The target is human Neuralized-like protein 4 (NEURL4).

Target sequence: TLEFLENHGKNILLSNGNRTATRVASYNQGIVVINQPLVPQLLVQVRIDFLNRQWTSSLVLGVITCAPERLNFPASACALKRAAWLLRGRGVFHNGLKICEKFGPNLDTCPEGTILGLRLDSSGGLHLHVNGVDQGVAVPDVPQPCHALVDLYGQCEQVTIVNP

Starting minibinder sequence: SRYRVTIEVEGDPEALKRVALMIRWIAEKLGLKVEIEVKDGKLRITIEGLSEELAKELAEYLKLLAEDWGLKVEVKIEES

The two are predicted to dock like this:
């Protein structure tokens, strides 16, 4: 069963059998990681449950390619300088460098109820899905194994794993 | 716009191929011209037309990228 790992950001409270993550303080320290690595047949899906629009930026979504169980998470995902491919706003970031200015929809404007998905294709390409619709290849080749990561940043205060 | 980054990378041939393709893809997304050649069993990758700040940032990034794939890498920044 897909769950968020017990190793997570300091401001996260896990509930619903570790399938729901809530950021209970501040605007950061909200990194969570899915317990199973991505494989081509696995579409990891999370629903945005609660947003606080007082912040201008929202969640970051992506993958990490290092072992997540003992990783020390920084305050935000975008501070990860190794082993991270991230989608923020409309941009794609790798190890702190913005490598694509515009890919897919703007994550900062996704409303409550949006279901965001991540999967790998057979070539190692990372795909974003939004409400079931494949947005295409964000990154053409991600090293495996990798795990899906969500940073409940800014606006985003709660997400739930909704895999069928 | 007047700096050049050159990296020389060596190691497992499959990893070299994947890193070369990734670097070409990244350069394309950033609108940068990249030249890739094989010399003395090593991969030499050159990116030109960079600001000093981007050259420093890109040099560090490319070094870490290659190392994450288990490759030995040397990086040089030159004013061009």

Every structure and every effect on binding described here comes from a prediction model, not a laboratory measurement.

Problem: What's the verdict on the binder substitutions R2K and W25F?

Solution: Unfavourable, with weaker predicted binding. The binder's W25, on helix 1, lies against target I99 and P140, and after the change the model cannot place the binder reliably. Position 2 sits in a loop with no stable target contact, so the smaller ring at 25 is the likelier cause.

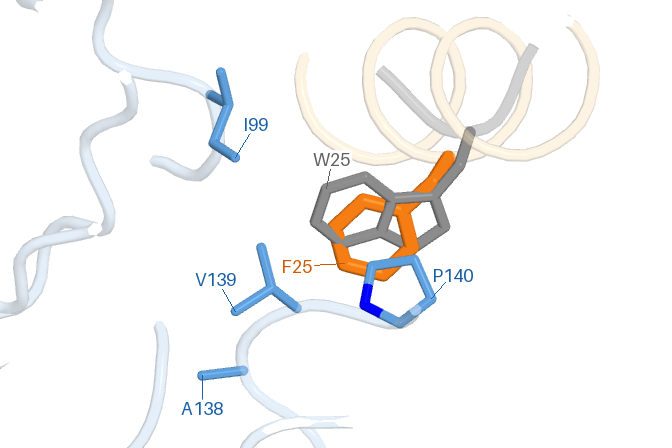
W25F beside target I99, A138, V139 and P140, with the old side chain gray, the new one orange and target residues blue. The close-ups each come from a single predicted structure, whose polar contacts are dashed; some don't hold up in repeat predictions, and the text doesn't count them.

Problem: Does pairing R2K with L58M favour binding or disfavour it?

Solution: Neither, the prediction suggests, and the starting design stays. On binder helix 2, methionine only grazes target L97, just as leucine does, while K2 remains off the interface.

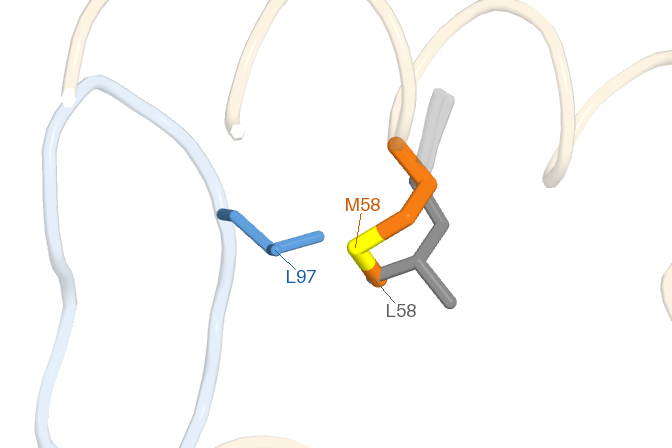
L58M next to target L97.

Problem: Do W25M and K29L damage binding to the target?

Solution: They do; modelled binding suffers slightly. The binder's L29 rests more fully on target I99 than lysine does, while M25 keeps target P140 and trades I99 for W85. The binder also shifts, pulling its M22 off target P140 and D141 and its E57 off target L97. Those losses may outweigh the new packing.

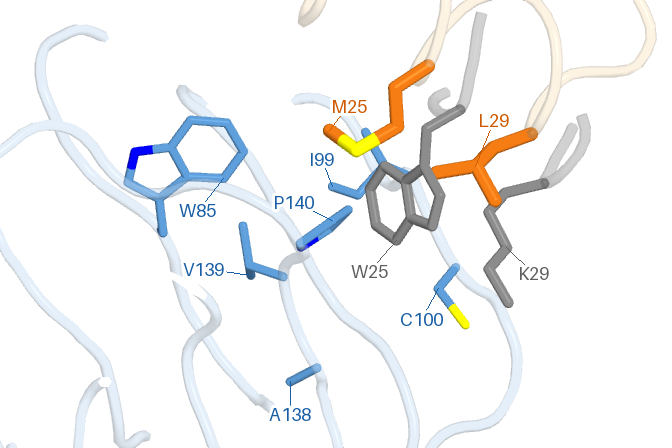
W25M and K29L with target residues including W85, I99, V139 and P140.

Problem: How does predicted affinity change with R2K and L64W?

Solution: It falls sharply. The binder's L64, on helix 2, leans on target R82, whereas the variant has no dependable docking position. Tryptophan may be too bulky here, though this trial does not test it alone.

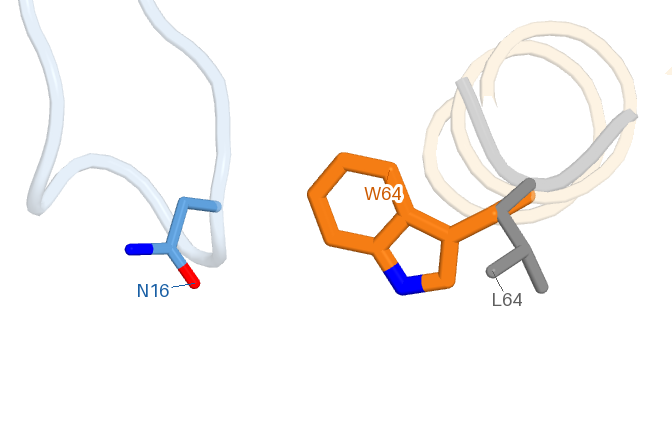
L64W near target N16, with the old binder laid onto the new pose.

Problem: Would R2K and L21R help or hurt the interaction with the target?

Solution: They help slightly in the model, and both carry forward into the best design so far. Neither the loop position nor position 21 on helix 1 holds a target contact before or after, and binder E57 loses its packing against target L97. The contacts don't explain this gain.

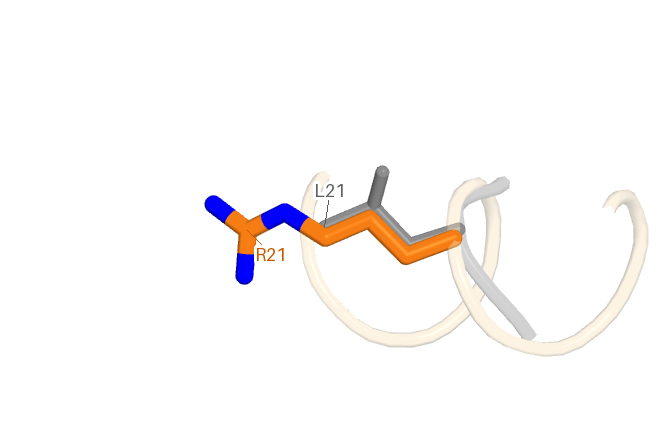
L21R, with no target residue close enough to draw.

Problem: What's the verdict on R21L with M22W?

Solution: Neutral. Predicted binding is about the same, so the pair is dropped. The binder's M22, on helix 1, nestles against target W85, P140 and D141; tryptophan keeps P140 but otherwise meets H94, I99 and V139. Position 21 stays out of contact. The binder moves, and helix 2 gives up contacts with target H94, R82 and D141, perhaps cancelling whatever the larger ring adds.

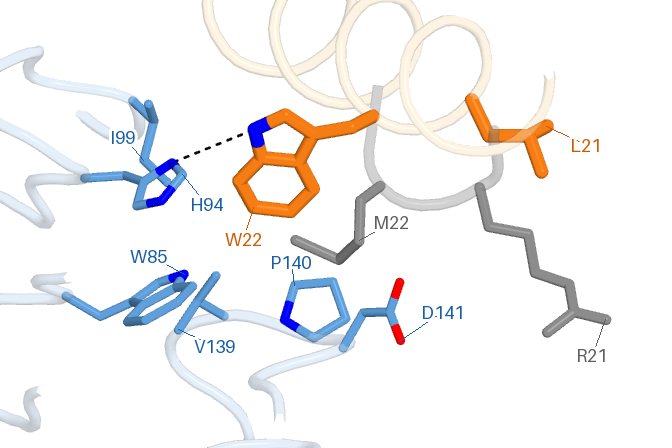
M22W and R21L with target W85, H94, I99, V139, P140 and D141.

Problem: Do R21L and D68M favour binding or disfavour it?

Solution: They strongly disfavour it in the prediction, which no longer yields a trustworthy complex. The binder's D68, on helix 2, forms a salt bridge with target R82, and uncharged methionine cannot replace that. Since binder R21 has no regular target partner, losing the polar group at 68 is the more plausible explanation.

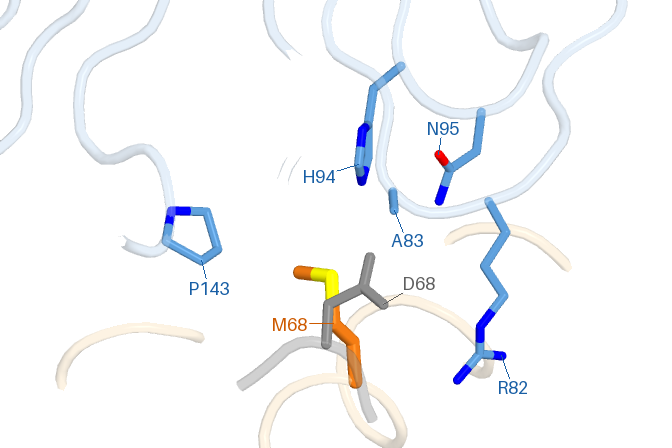
D68M among target R82, A83, H94, N95 and P143.

Problem: Is binding damaged by R21L together with L65W?

Solution: It isn't; predicted binding improves slightly, and this becomes the best design so far. On binder helix 2, W65 meets the same target residues as leucine, W85 and H94, and its broad ring may cover these aromatic side chains better. Position 21 still makes no lasting contact. Elsewhere, binder E57 regains target L97, but binder E67 loses its salt bridge to target R82 and binder W69 leaves target D141, which may limit the gain.

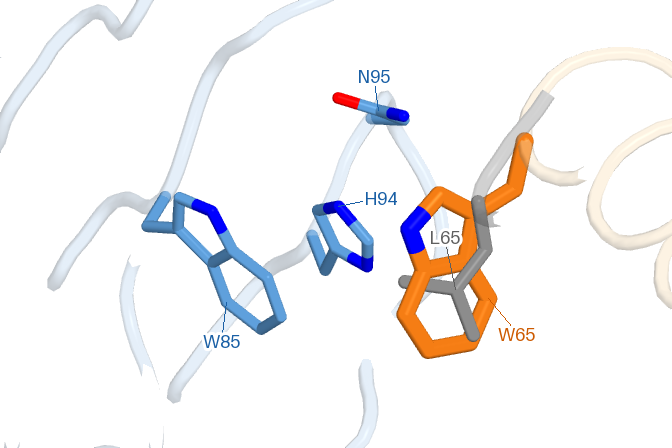
L65W beside target W85, H94 and N95.

Problem: What happens to predicted affinity with L64F?

Solution: It holds steady, so L64 stays. Phenylalanine sits against target R82, which leucine now only brushes. Binder E67 recovers its salt bridge to that arginine, and binder D68 gains packing and a backbone hydrogen bond with target A83, while binder E57 loses target L97. Extra contacts need not add up to a better design.

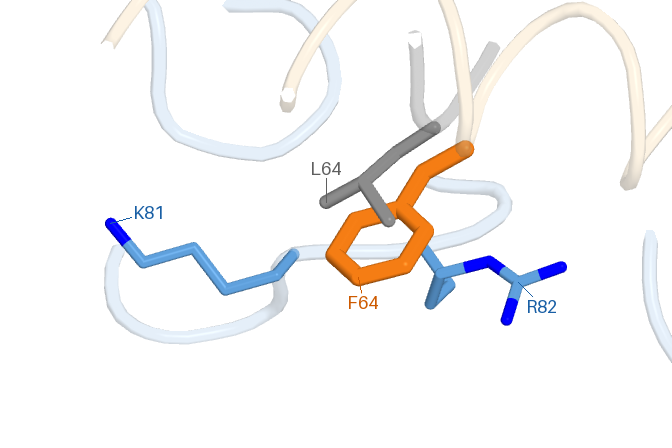
L64F alongside target K81 and R82.

Problem: Would I47F and W65L help or hurt the interaction?

Solution: Hurt, according to the model. Leucine at binder position 65 keeps target H94 but loses W85, consistent with a preference for a large ring here. Position 47, on binder strand 3, is off the interface with either side chain, although phenylalanine could affect the binder's own packing.

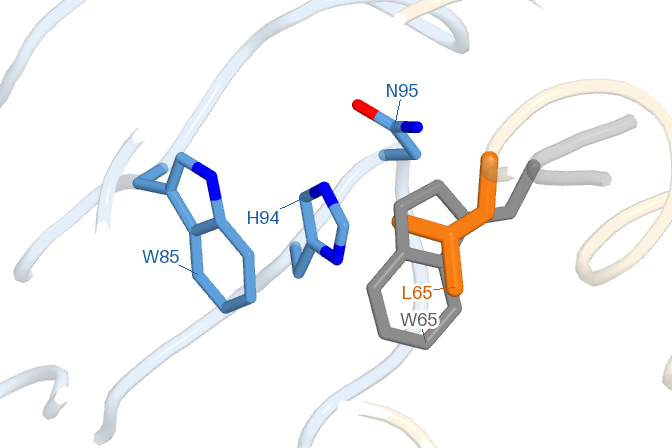
W65L with target W85, H94 and N95.

Problem: What's the verdict on R18Y with D68E?

Solution: Very favourable: predicted binding improves greatly, and both join the best design so far. On binder helix 1, R18's salt bridge to target D141 gives way to a tyrosine that hydrogen bonds to the D141 backbone and lies against D141 and P143. On helix 2, D68's salt bridge to target R82 is replaced by E68 packing against target R82 and A83, with hydrogen bonds to the A83 backbone and N95. Binder M22 loses target D141.

Exposed salt bridges compete with water, so snug packing and well-placed hydrogen bonds may be worth more here. The trial cannot divide the credit between the two substitutions.

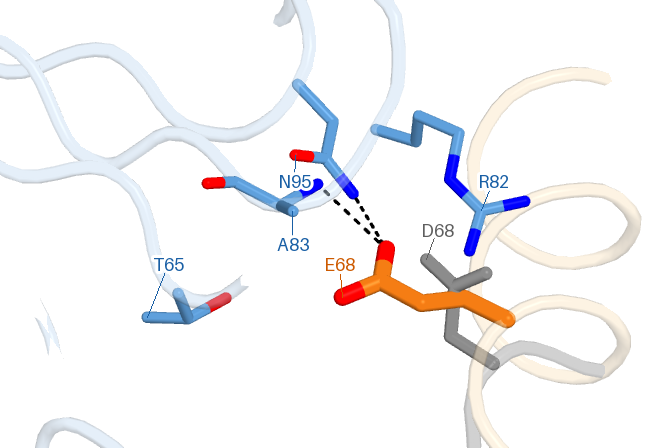
D68E among target T65, R82, A83 and N95.

Problem: Does combining W25M with W69L favour binding or disfavour it?

Solution: It heavily disfavours computed binding, leaving no convincing bound arrangement. Beforehand, binder W25 covers target I99, V139 and P140, and binder W69, on helix 2, rests on target P143. Aromatic rings often pack well against proline, and removing both probably weakens the hold of each helix at once.

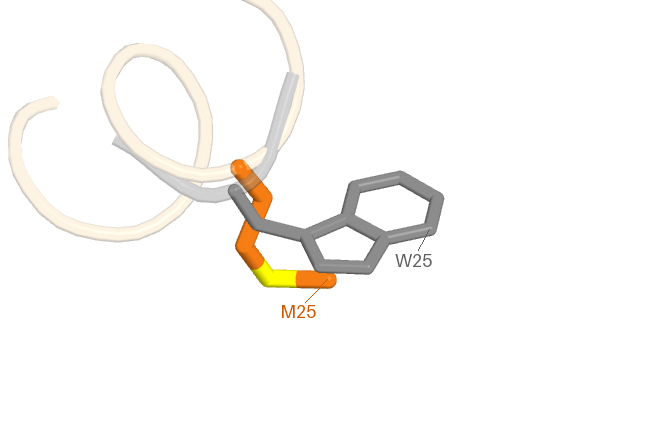
W25M with the old binder laid onto the new pose and no target residue near enough to draw.

Problem: Do Y18R, W65F and E68D damage binding?

Solution: They do; predicted binding suffers badly. Binder R18 and D68 restore their salt bridges to target D141 and R82, and D68 still bonds to the target's A83 backbone. However, the hydrogen bonds to target N95 and the D141 backbone disappear, as does tyrosine's packing on P143. Binder F65 reaches target H94 but not W85. Added packing by binder M22, W25 and K29 apparently cannot make up for these combined losses.

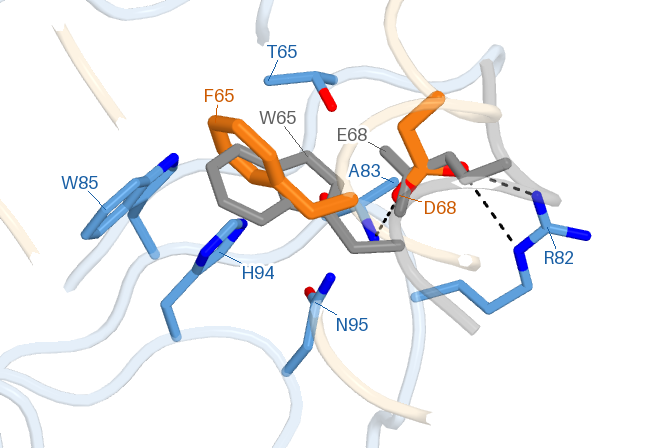
E68D and W65F with target T65, R82, A83, W85, H94 and N95.

Problem: How does predicted affinity respond to M22L, L30M and W65L?

Solution: It falls. Binder M30, on helix 1, adds target L97 to the I99 contact that leucine makes. But binder L22 gives up target W85 and P140 and merely skims H94, while binder L65 loses target W85 and only brushes H94 and N95. The two leucines seem to leave this surface underfilled.

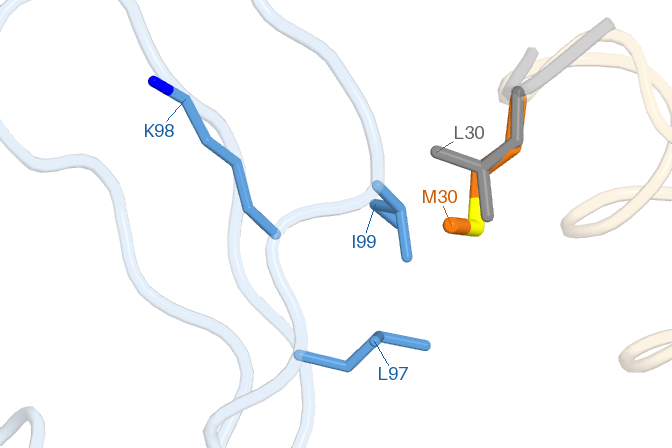
L30M beside target L97, K98 and I99.

Problem: Would L21R, L30M and I47L help or hurt the interaction?

Solution: Help. Predicted binding is stronger, and all three enter the best design so far. Binder R21 now forms a salt bridge with target D141, unlike leucine or the earlier arginine at this position, perhaps because binder R18 no longer claims that charge. Binder M30 again spans target L97 and I99, while position 47 stays off the interface. Binder M22 and K29 also gain packing on target D141 and I99, respectively. No single substitution can be credited.

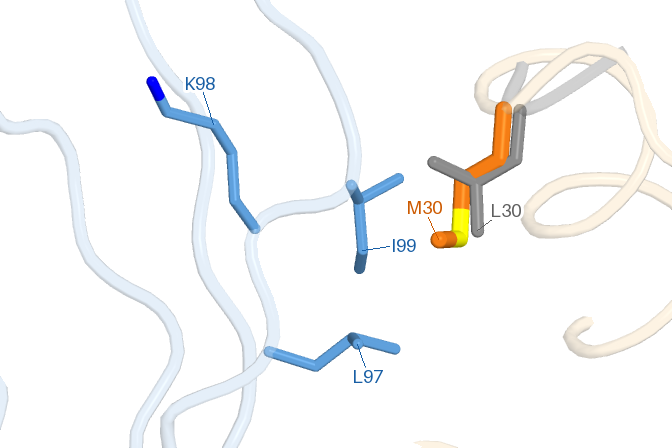
L30M with target L97, K98 and I99 drawn nearby.

Problem: What's the verdict on M22R?

Solution: Unfavourable, with far weaker predicted binding. Arginine keeps contact with target W85, but replaces methionine's packing on target P140 and D141 with hydrogen bonds to their backbone. Those bonds probably fail to repay the cost of putting a charge in a largely nonpolar spot.

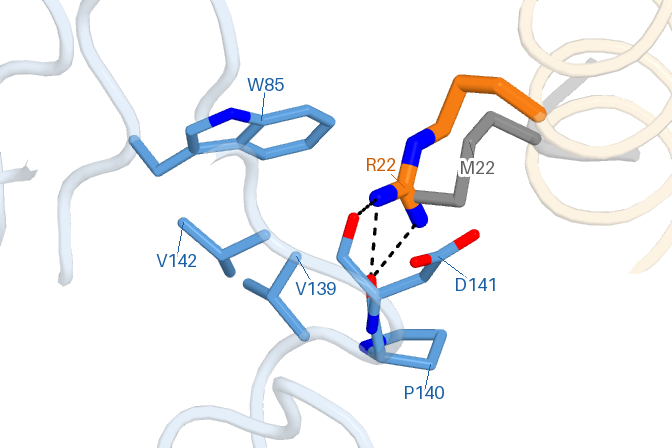
M22R among target W85, V139, P140, D141 and V142.

The best design overall carries R2K, R18Y, L21R, L30M, I47L, L65W and D68E. It is predicted to bind far better than the starting design, and its interface is modelled with confidence.

Final sequence: SKYRVTIEVEGDPEALKYVARMIRWIAEKMGLKVEIEVKDGKLRITLEGLSEELAKELAEYLKLWAEEWGLKVEVKIEES

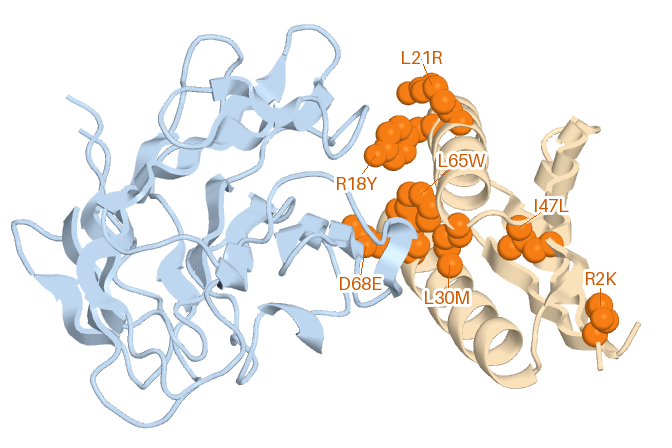
The whole final complex, with the target pale blue, the binder pale orange and side chains that differ from the start as orange spheres.

For NEURL4, the predictions favour two helices presenting aromatic and flexible nonpolar side chains. On binder helix 1, that means methionine at 22 against target W85 and P140, tryptophan at 25 over I99, V139 and P140, and methionine at 30 across L97 and I99. On helix 2, it means tryptophan at 65 by target H94 and at 69 on P143. Binder Y61 hydrogen bonds to target H94 and lies against N95 and L97, though no trial tests an alternative.

The favoured polar contacts, all introduced alongside other substitutions, come from tyrosine at 18 reaching the target's D141 backbone, glutamate at 68 reaching the A83 backbone and N95, and arginine at 21 pairing with D141.

The predictions argue most directly against arginine at 22. Combined substitutions also warn against shrinking the tryptophans, placing tryptophan at 64 or methionine at 68, and returning to R18 and D68 for the sake of their salt bridges.